Side-chain replacements in an antibody Fv modelled against a DUF503 protein

The starting design was an antibody Fv that sat across the strands of a DUF503 domain-containing protein from Chloroflexota, reaching a helix with its heavy chain and a loop with its light chain. Nothing was measured in the laboratory: the structures, and the interface assessments that decided each effect, were all computed.

Target sequence: MTTVGLLTIELYVPGVTSLKEKRGIVKPLIARVRNQFNVSVAEVEDQDQLGHTVLAVAAVSASPDYVHGLLTRVAESLADWRLDAELVDYQIDLL

Starting design: VH: QVQLQHSGGGLEQPGGSLRISCAASGFDLRFSLMSWVRQAPGKGLQWVSTIIIQSGDTHYADSVRGRFTVSRDTSKNMVYLQMNSLRVEDTALYYCVKTRHREDFWGQGTLVTVSS VL: DIQMTQSPATLSVSPGETVTLSCRASQSIGNSLAWYRHKAGQAPMILVSGDSNLGSGAPARFSGSGYGTEFTLTITSLQSEDFAVYYCLQRDLLPFTFGQGTKVEVK

Heavy- and light-chain residues carry the prefixes H: and L:, and unprefixed residues belong to the target. Numbering is sequential along each chain and follows no antibody scheme.

In the starting model, CDR-H1 formed backbone hydrogen bonds from H:Phe31 to Asp89 and from H:Leu33 to Val88. The H:Phe31 ring lay against Glu76, Ala79, Leu87 and Tyr90, while H:Asp28 hydrogen-bonded to Tyr90 and H:Arg30 paired with Glu76. CDR-H2 covered Tyr12, Ala79, Glu86 and Leu87. In CDR-H3, H:Lys98 and H:Arg100 formed salt bridges with Asp89, H:Arg102 formed one with Glu45, and H:His101 lay among Glu10, Glu45, Asp46 and Val54. The light chain met Gln49 through L:Asn31 and L:Ser32, and Tyr12 through L:Leu94.

The first variant, L:D92Y in CDR-L3, gave a predicted gain. The aspartate had only grazed Tyr12 and Gly51, whereas the tyrosine rested against Leu50 and hydrogen-bonded to the Val16 backbone. An aromatic ring probably suited this leucine better than a short carboxylate did, enough to offset the loss of hydrogen bonds from CDR-H2 to Glu86 and Leu87. This variant became the running best.

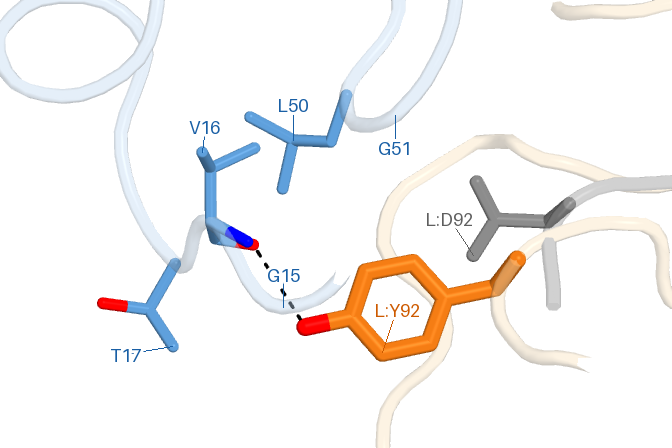
L:D92Y is shown near Val16, Leu50 and Gly51, with the old side chain in gray, the new one in orange and target residues in blue. The close-ups each come from a single predicted structure, whose polar contacts are dashed; the description keeps to bonds found in a majority of the models.

With H:L33W/L:N31S, the modelled interface deteriorated sharply. The CDR-H1 tryptophan kept the leucine's contacts with Val88, reached Tyr12 and hydrogen-bonded to the Leu87 backbone. In CDR-L1, the serine gave up the asparagine's hydrogen bond to the Asp48 backbone and its close fit against Gln49. Elsewhere, L:Asp51 came near Asp46, an unfavorable pairing of like charges. The bulky indole may have shifted the Fv, or the weaker loop contact may have been responsible. Neither replacement was kept.

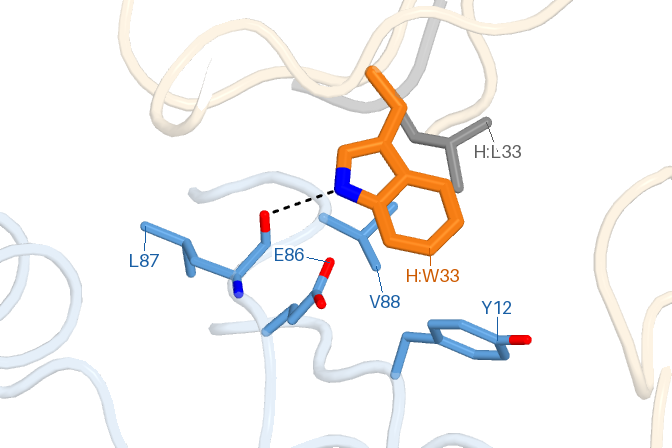
H:L33W is shown with Tyr12, Glu86, Leu87 and Val88.

The triple replacement H:D57R/H:H101R/L:S32K was computed to be favorable. In CDR-H2, H:Asp57 had sat close to the similarly charged Glu86, and arginine turned that repulsion into a salt bridge. In CDR-H3, H:Arg101 traded the histidine's broader contacts, including those with Glu10 and Asp46, for a salt bridge with Glu45 while staying against Val54. In CDR-L1, L:Ser32 had hydrogen-bonded to the Leu50 backbone; the lysine instead paired with Asp46 and lay along His52. Each replacement set a positive charge beside a carboxylate, a plausible basis for the gain, although their separate contributions were unresolved. All three entered the running best.

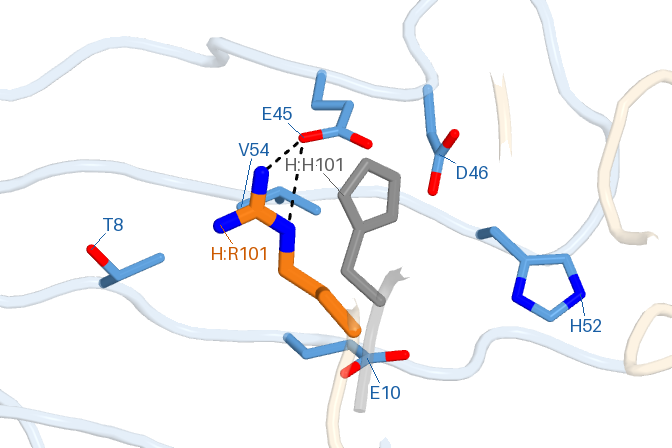
H:H101R is shown with Glu10, Glu45, Asp46 and Val54.

H:S55T/L:L94Y produced a large predicted loss. The CDR-H2 threonine retained the serine's hydrogen bond to Glu86 and added close contact with that residue. The CDR-L3 tyrosine still lay against Tyr12 but lacked the backbone hydrogen bond that L:Leu94 had made to it. Farther away, the bond between H:Phe31 and Asp89 disappeared, as did the contact of H:Arg101 with Val54. These distant changes suggested that one or both larger side chains had disturbed the seating of the Fv, and the pair was discarded.

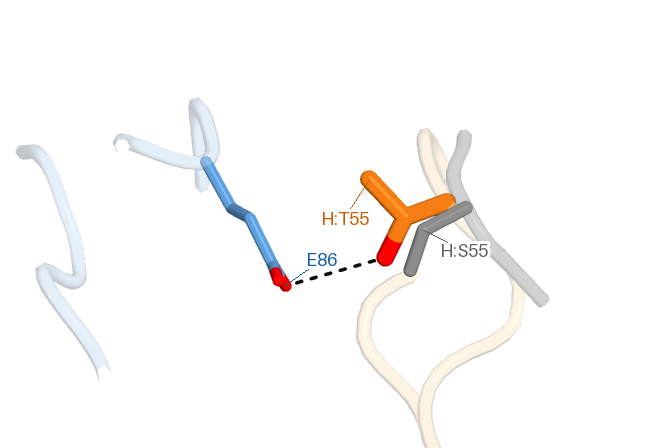
H:S55T is shown beside Glu86.

H:R101N/H:R102P/L:R91L was predicted to be severely damaging. Asparagine at H:101 lost both the Glu45 salt bridge and the contact with Val54. H:Arg102 had been only marginally in touch with Glu45, and proline made no lasting contact, while position L:91 in CDR-L3 stayed at the fringe of His52 with either side chain. Removing three positive charges opposite an acidic surface was a likely cause, and proline may also have altered the shape of CDR-H3. The running best was unchanged.

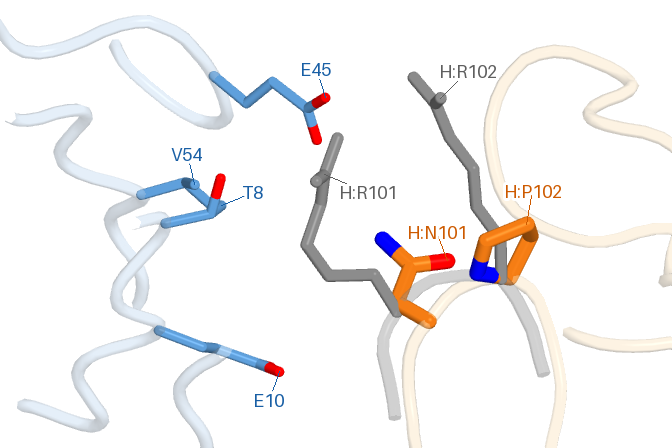
H:R101N/H:R102P is shown with Thr8, Glu10, Glu45 and Val54.

L:N53H, in CDR-L2, was predicted to be tolerated, with no clear gain or loss. The asparagine had scarcely reached Glu45, and the histidine had no consistent partner on the target. Light-chain contacts with Gln49 were lost while the heavy chain gained others at Tyr12, Glu86 and Leu87. The position appeared peripheral, and the asparagine was retained.

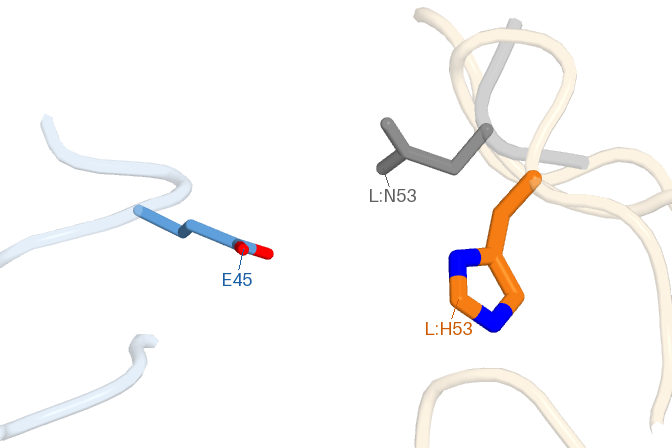
L:N53H is shown near Glu45.

H:S32W/L:K32Q was computed to be highly unfavorable. Glutamine at L:32 reduced the Asp46 salt bridge to a neutral hydrogen bond and leaned on Gln49 instead of His52. Tryptophan at H:32, like the serine before it, made little contact with the target, but its neighbors H:Phe31 and H:Leu33 both lost their backbone hydrogen bonds to the target strand. The large ring may have distorted CDR-H1, although that effect could not be separated from the lost charge. The variant was dropped.

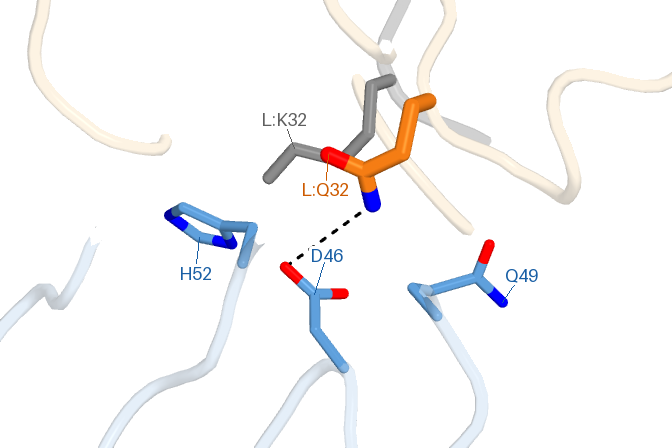
L:K32Q is shown with Asp46, Gln49 and His52.

The modelled interface also deteriorated with H:D28Q/L:L94T. H:Asp28 had lain against Tyr90 and hydrogen-bonded to it, whereas the glutamine merely brushed Glu76. The smaller threonine at L:94 lost the leucine's hold on Tyr12. In addition, H:Arg30 switched its salt bridge from Glu76 to Asp80, and H:Phe31 lost its bond to Asp89. Each replacement had released a target tyrosine, so either could have contributed, and neither was carried forward.

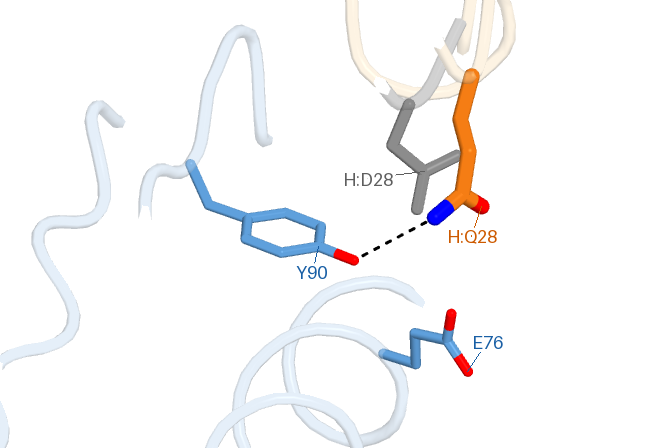
H:D28Q is shown with Glu76 and Tyr90.

With H:L33M/H:Q54N, the modelled interface improved. Methionine reproduced the leucine's backbone hydrogen bond and side-chain contact with Val88. In CDR-H2, asparagine kept the glutamine's hydrogen bond to the Ala79 backbone but gave up its snug contact with that residue and a hydrogen bond to Asp80. The contacts alone did not explain the gain; a flexible methionine or a shorter amide might simply have fitted more easily. The pair joined the running best.

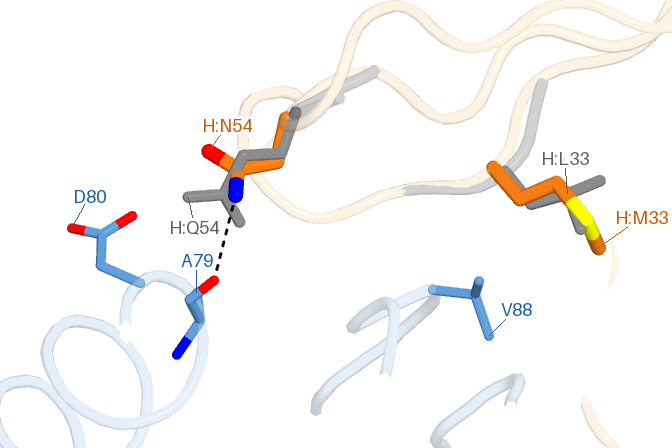
H:L33M/H:Q54N is shown with Ala79, Asp80 and Val88.

Restoring the original serine with L:K32S led to a predicted loss. The Asp46 salt bridge and the His52 contact gave way to contact with Gln49 and a hydrogen bond to the Leu50 backbone. New interactions elsewhere, including a salt bridge from H:Arg102 to Glu45, did not compensate. This single replacement isolated the value of the lysine, most likely its long reach and positive charge beside Asp46, and L:Lys32 was kept.

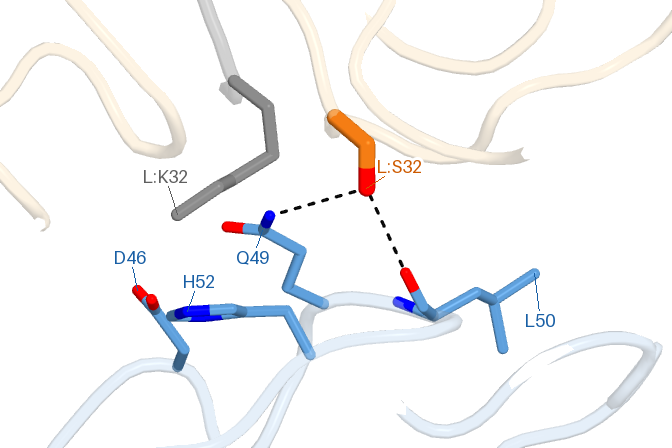
L:K32S is shown with Asp46, Gln49, Leu50 and His52.

L:N31R/L:K32G was computed to be unfavorable. L:Asn31 had rested against Gln49 and hydrogen-bonded to it through the backbone, but the arginine only skimmed Asp48 and Gln49. Glycine, having no side chain, lost the lysine's interactions with Asp46 and His52. Moving the positive charge one position along CDR-L1 thus did not appear to substitute for the lysine, and the running best stood.

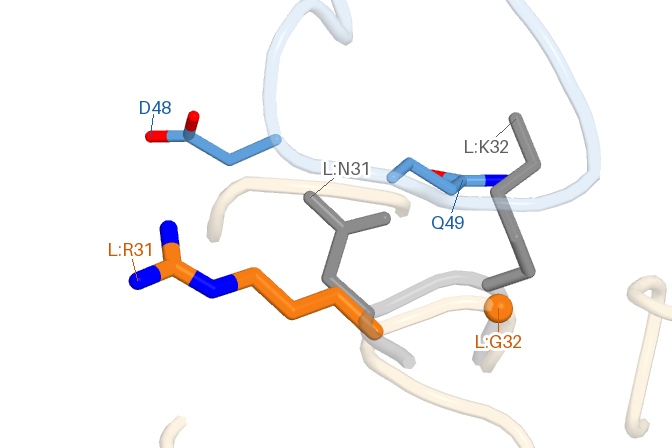
L:N31R/L:K32G is shown near Asp48 and Gln49, with the old binder overlaid on the new pose.

The reversion H:N54Q was predicted to be damaging. Glutamine preserved the hydrogen bond to the Ala79 backbone and made closer contact with Ala79, while H:Arg57 lost a hydrogen bond to the Leu83 backbone. The extra methylene may have held CDR-H2 slightly out of position. Because H:Met33 was present in both designs, the comparison supported a benefit from the asparagine itself, which was retained.

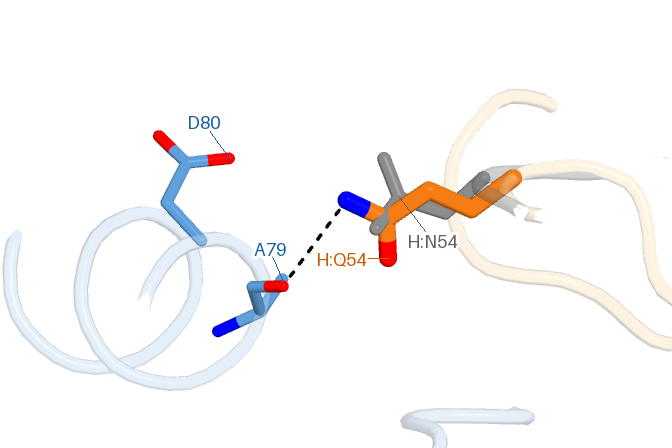
H:N54Q is shown with Ala79 and Asp80.

A predicted loss followed H:I52L/H:R100L. In CDR-H2, the isoleucine had touched both Glu86 and Val88, but leucine, branching farther from the backbone, reached only Glu86. In CDR-H3, leucine remained against Asp89 without being able to form the arginine's salt bridge. Poorer nonpolar fit and the missing charge were both plausible causes, and the variant was set aside.

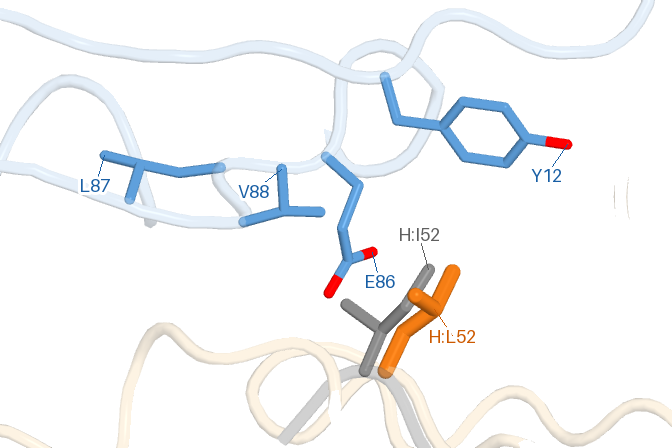
H:I52L is shown with Tyr12, Glu86, Leu87 and Val88.

The modelled interface deteriorated with H:N54P. Proline, which cannot donate a hydrogen bond, lost the link to the Ala79 backbone and sat only loosely near Ala79 and Leu87. The bond from H:Phe31 to Asp89 was also lost. Together with the glutamine result, this suggested that the position called for a side chain both short and able to donate a hydrogen bond. H:Asn54 stayed.

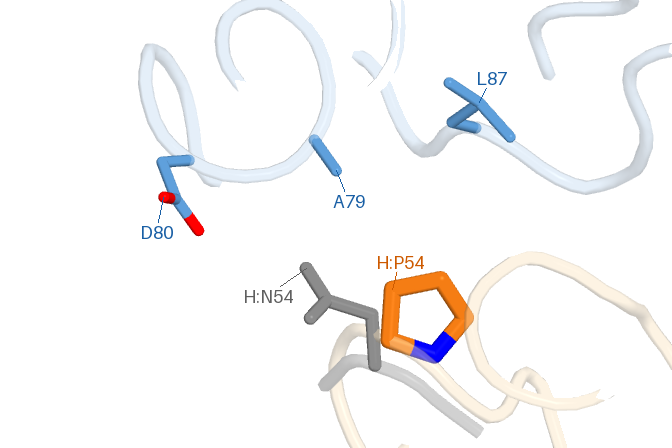
H:N54P is shown with Ala79, Asp80 and Leu87.

L:N31R on its own was computed to be neutral. The arginine kept the backbone hydrogen bond to Gln49 and exchanged the asparagine's side-chain contact there for a salt bridge with Asp48, while H:Arg102 paired with Glu45. These added charge pairs brought no clear benefit, perhaps because solvent exposure weakened them, and the replacement was not adopted. Its tolerance pointed to the glycine as the likelier cause of the loss with L:N31R/L:K32G.

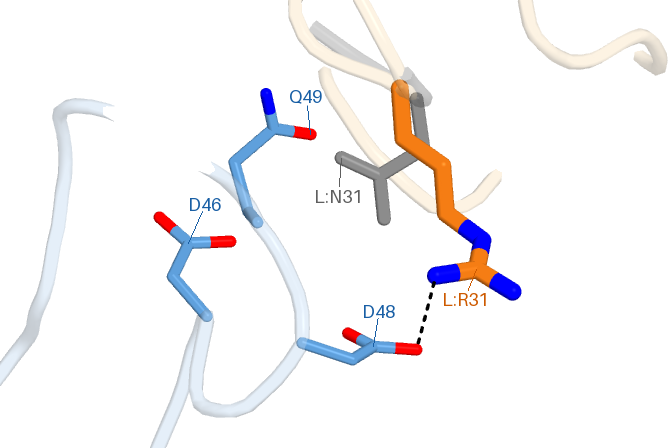
L:N31R is shown with Asp46, Asp48 and Gln49.

L:G30L/L:N31T, both in CDR-L1, gave a large predicted loss. The leucine lay against Asp48 and Gln49, where glycine had made almost no contact, but the threonine lost the asparagine's interactions with Gln49. Heavy-chain contacts with Glu76, Leu83 and Glu86 also changed. A hydrophobic group beside polar residues, or reduced backbone freedom without the glycine, may have displaced the loop. Neither replacement was carried forward.

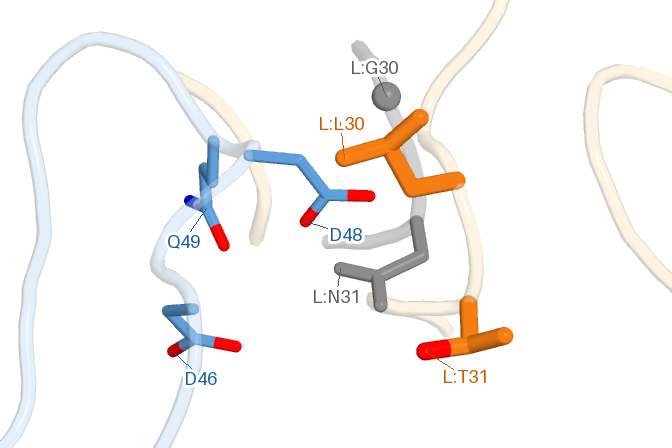
L:G30L/L:N31T is shown with Asp46, Asp48 and Gln49.

The best design overall carried H:L33M/H:Q54N/H:D57R/H:H101R/L:S32K/L:D92Y. It represented a large predicted gain over the starting design, and its interface was modelled with confidence.

Final design: VH: QVQLQHSGGGLEQPGGSLRISCAASGFDLRFSMMSWVRQAPGKGLQWVSTIIINSGRTHYADSVRGRFTVSRDTSKNMVYLQMNSLRVEDTALYYCVKTRRREDFWGQGTLVTVSS VL: DIQMTQSPATLSVSPGETVTLSCRASQSIGNKLAWYRHKAGQAPMILVSGDSNLGSGAPARFSGSGYGTEFTLTITSLQSEDFAVYYCLQRYLLPFTFGQGTKVEVK

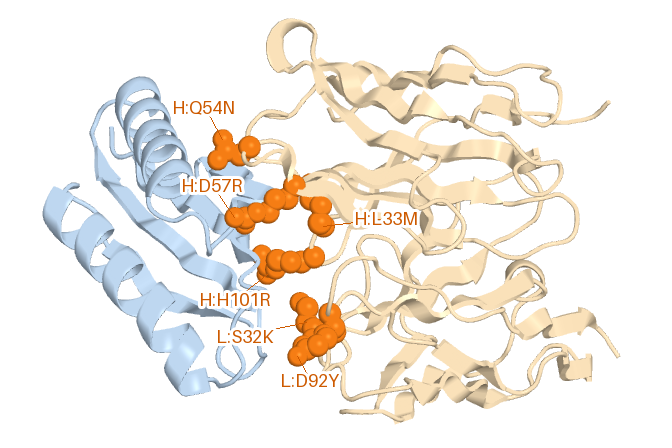
The whole final complex is shown with the target in pale blue, the binder in pale orange and the side chains that differ from the start as orange spheres.

Taken together, the predictions favored long, positively charged side chains aimed at particular target carboxylates. The clearest case was L:Lys32 at Asp46. H:Arg57 at Glu86, H:Arg101 at Glu45, H:Lys98 and H:Arg100 at Asp89, and H:Arg30 at Glu76 followed the same pattern, although none was tested alone. They also favored tyrosine at L:92 against Leu50 and a short amide at H:54 bonded to the Ala79 backbone. The preferred model kept CDR-H1 hydrogen-bonded to the backbone of Val88 and Asp89, with H:Phe31 and H:Asp28 against Tyr90, and used medium-sized nonpolar side chains to cover Val88 (H:Met33 and H:Ile52) and Tyr12 (L:Leu94).

The predictions argued against replacing L:Lys32 with a neutral residue and against glutamine or proline at H:54. With less certainty, because the replacements came in combinations, they disfavored stripping positive charge from CDR-H3, placing tryptophan at H:32 or H:33, changing L:Leu94, and loosening the hold of CDR-L1 on Gln49. Additional contacts or salt bridges were not sufficient for a predicted gain, and the largest losses generally coincided with disturbed contacts well away from the replaced residues.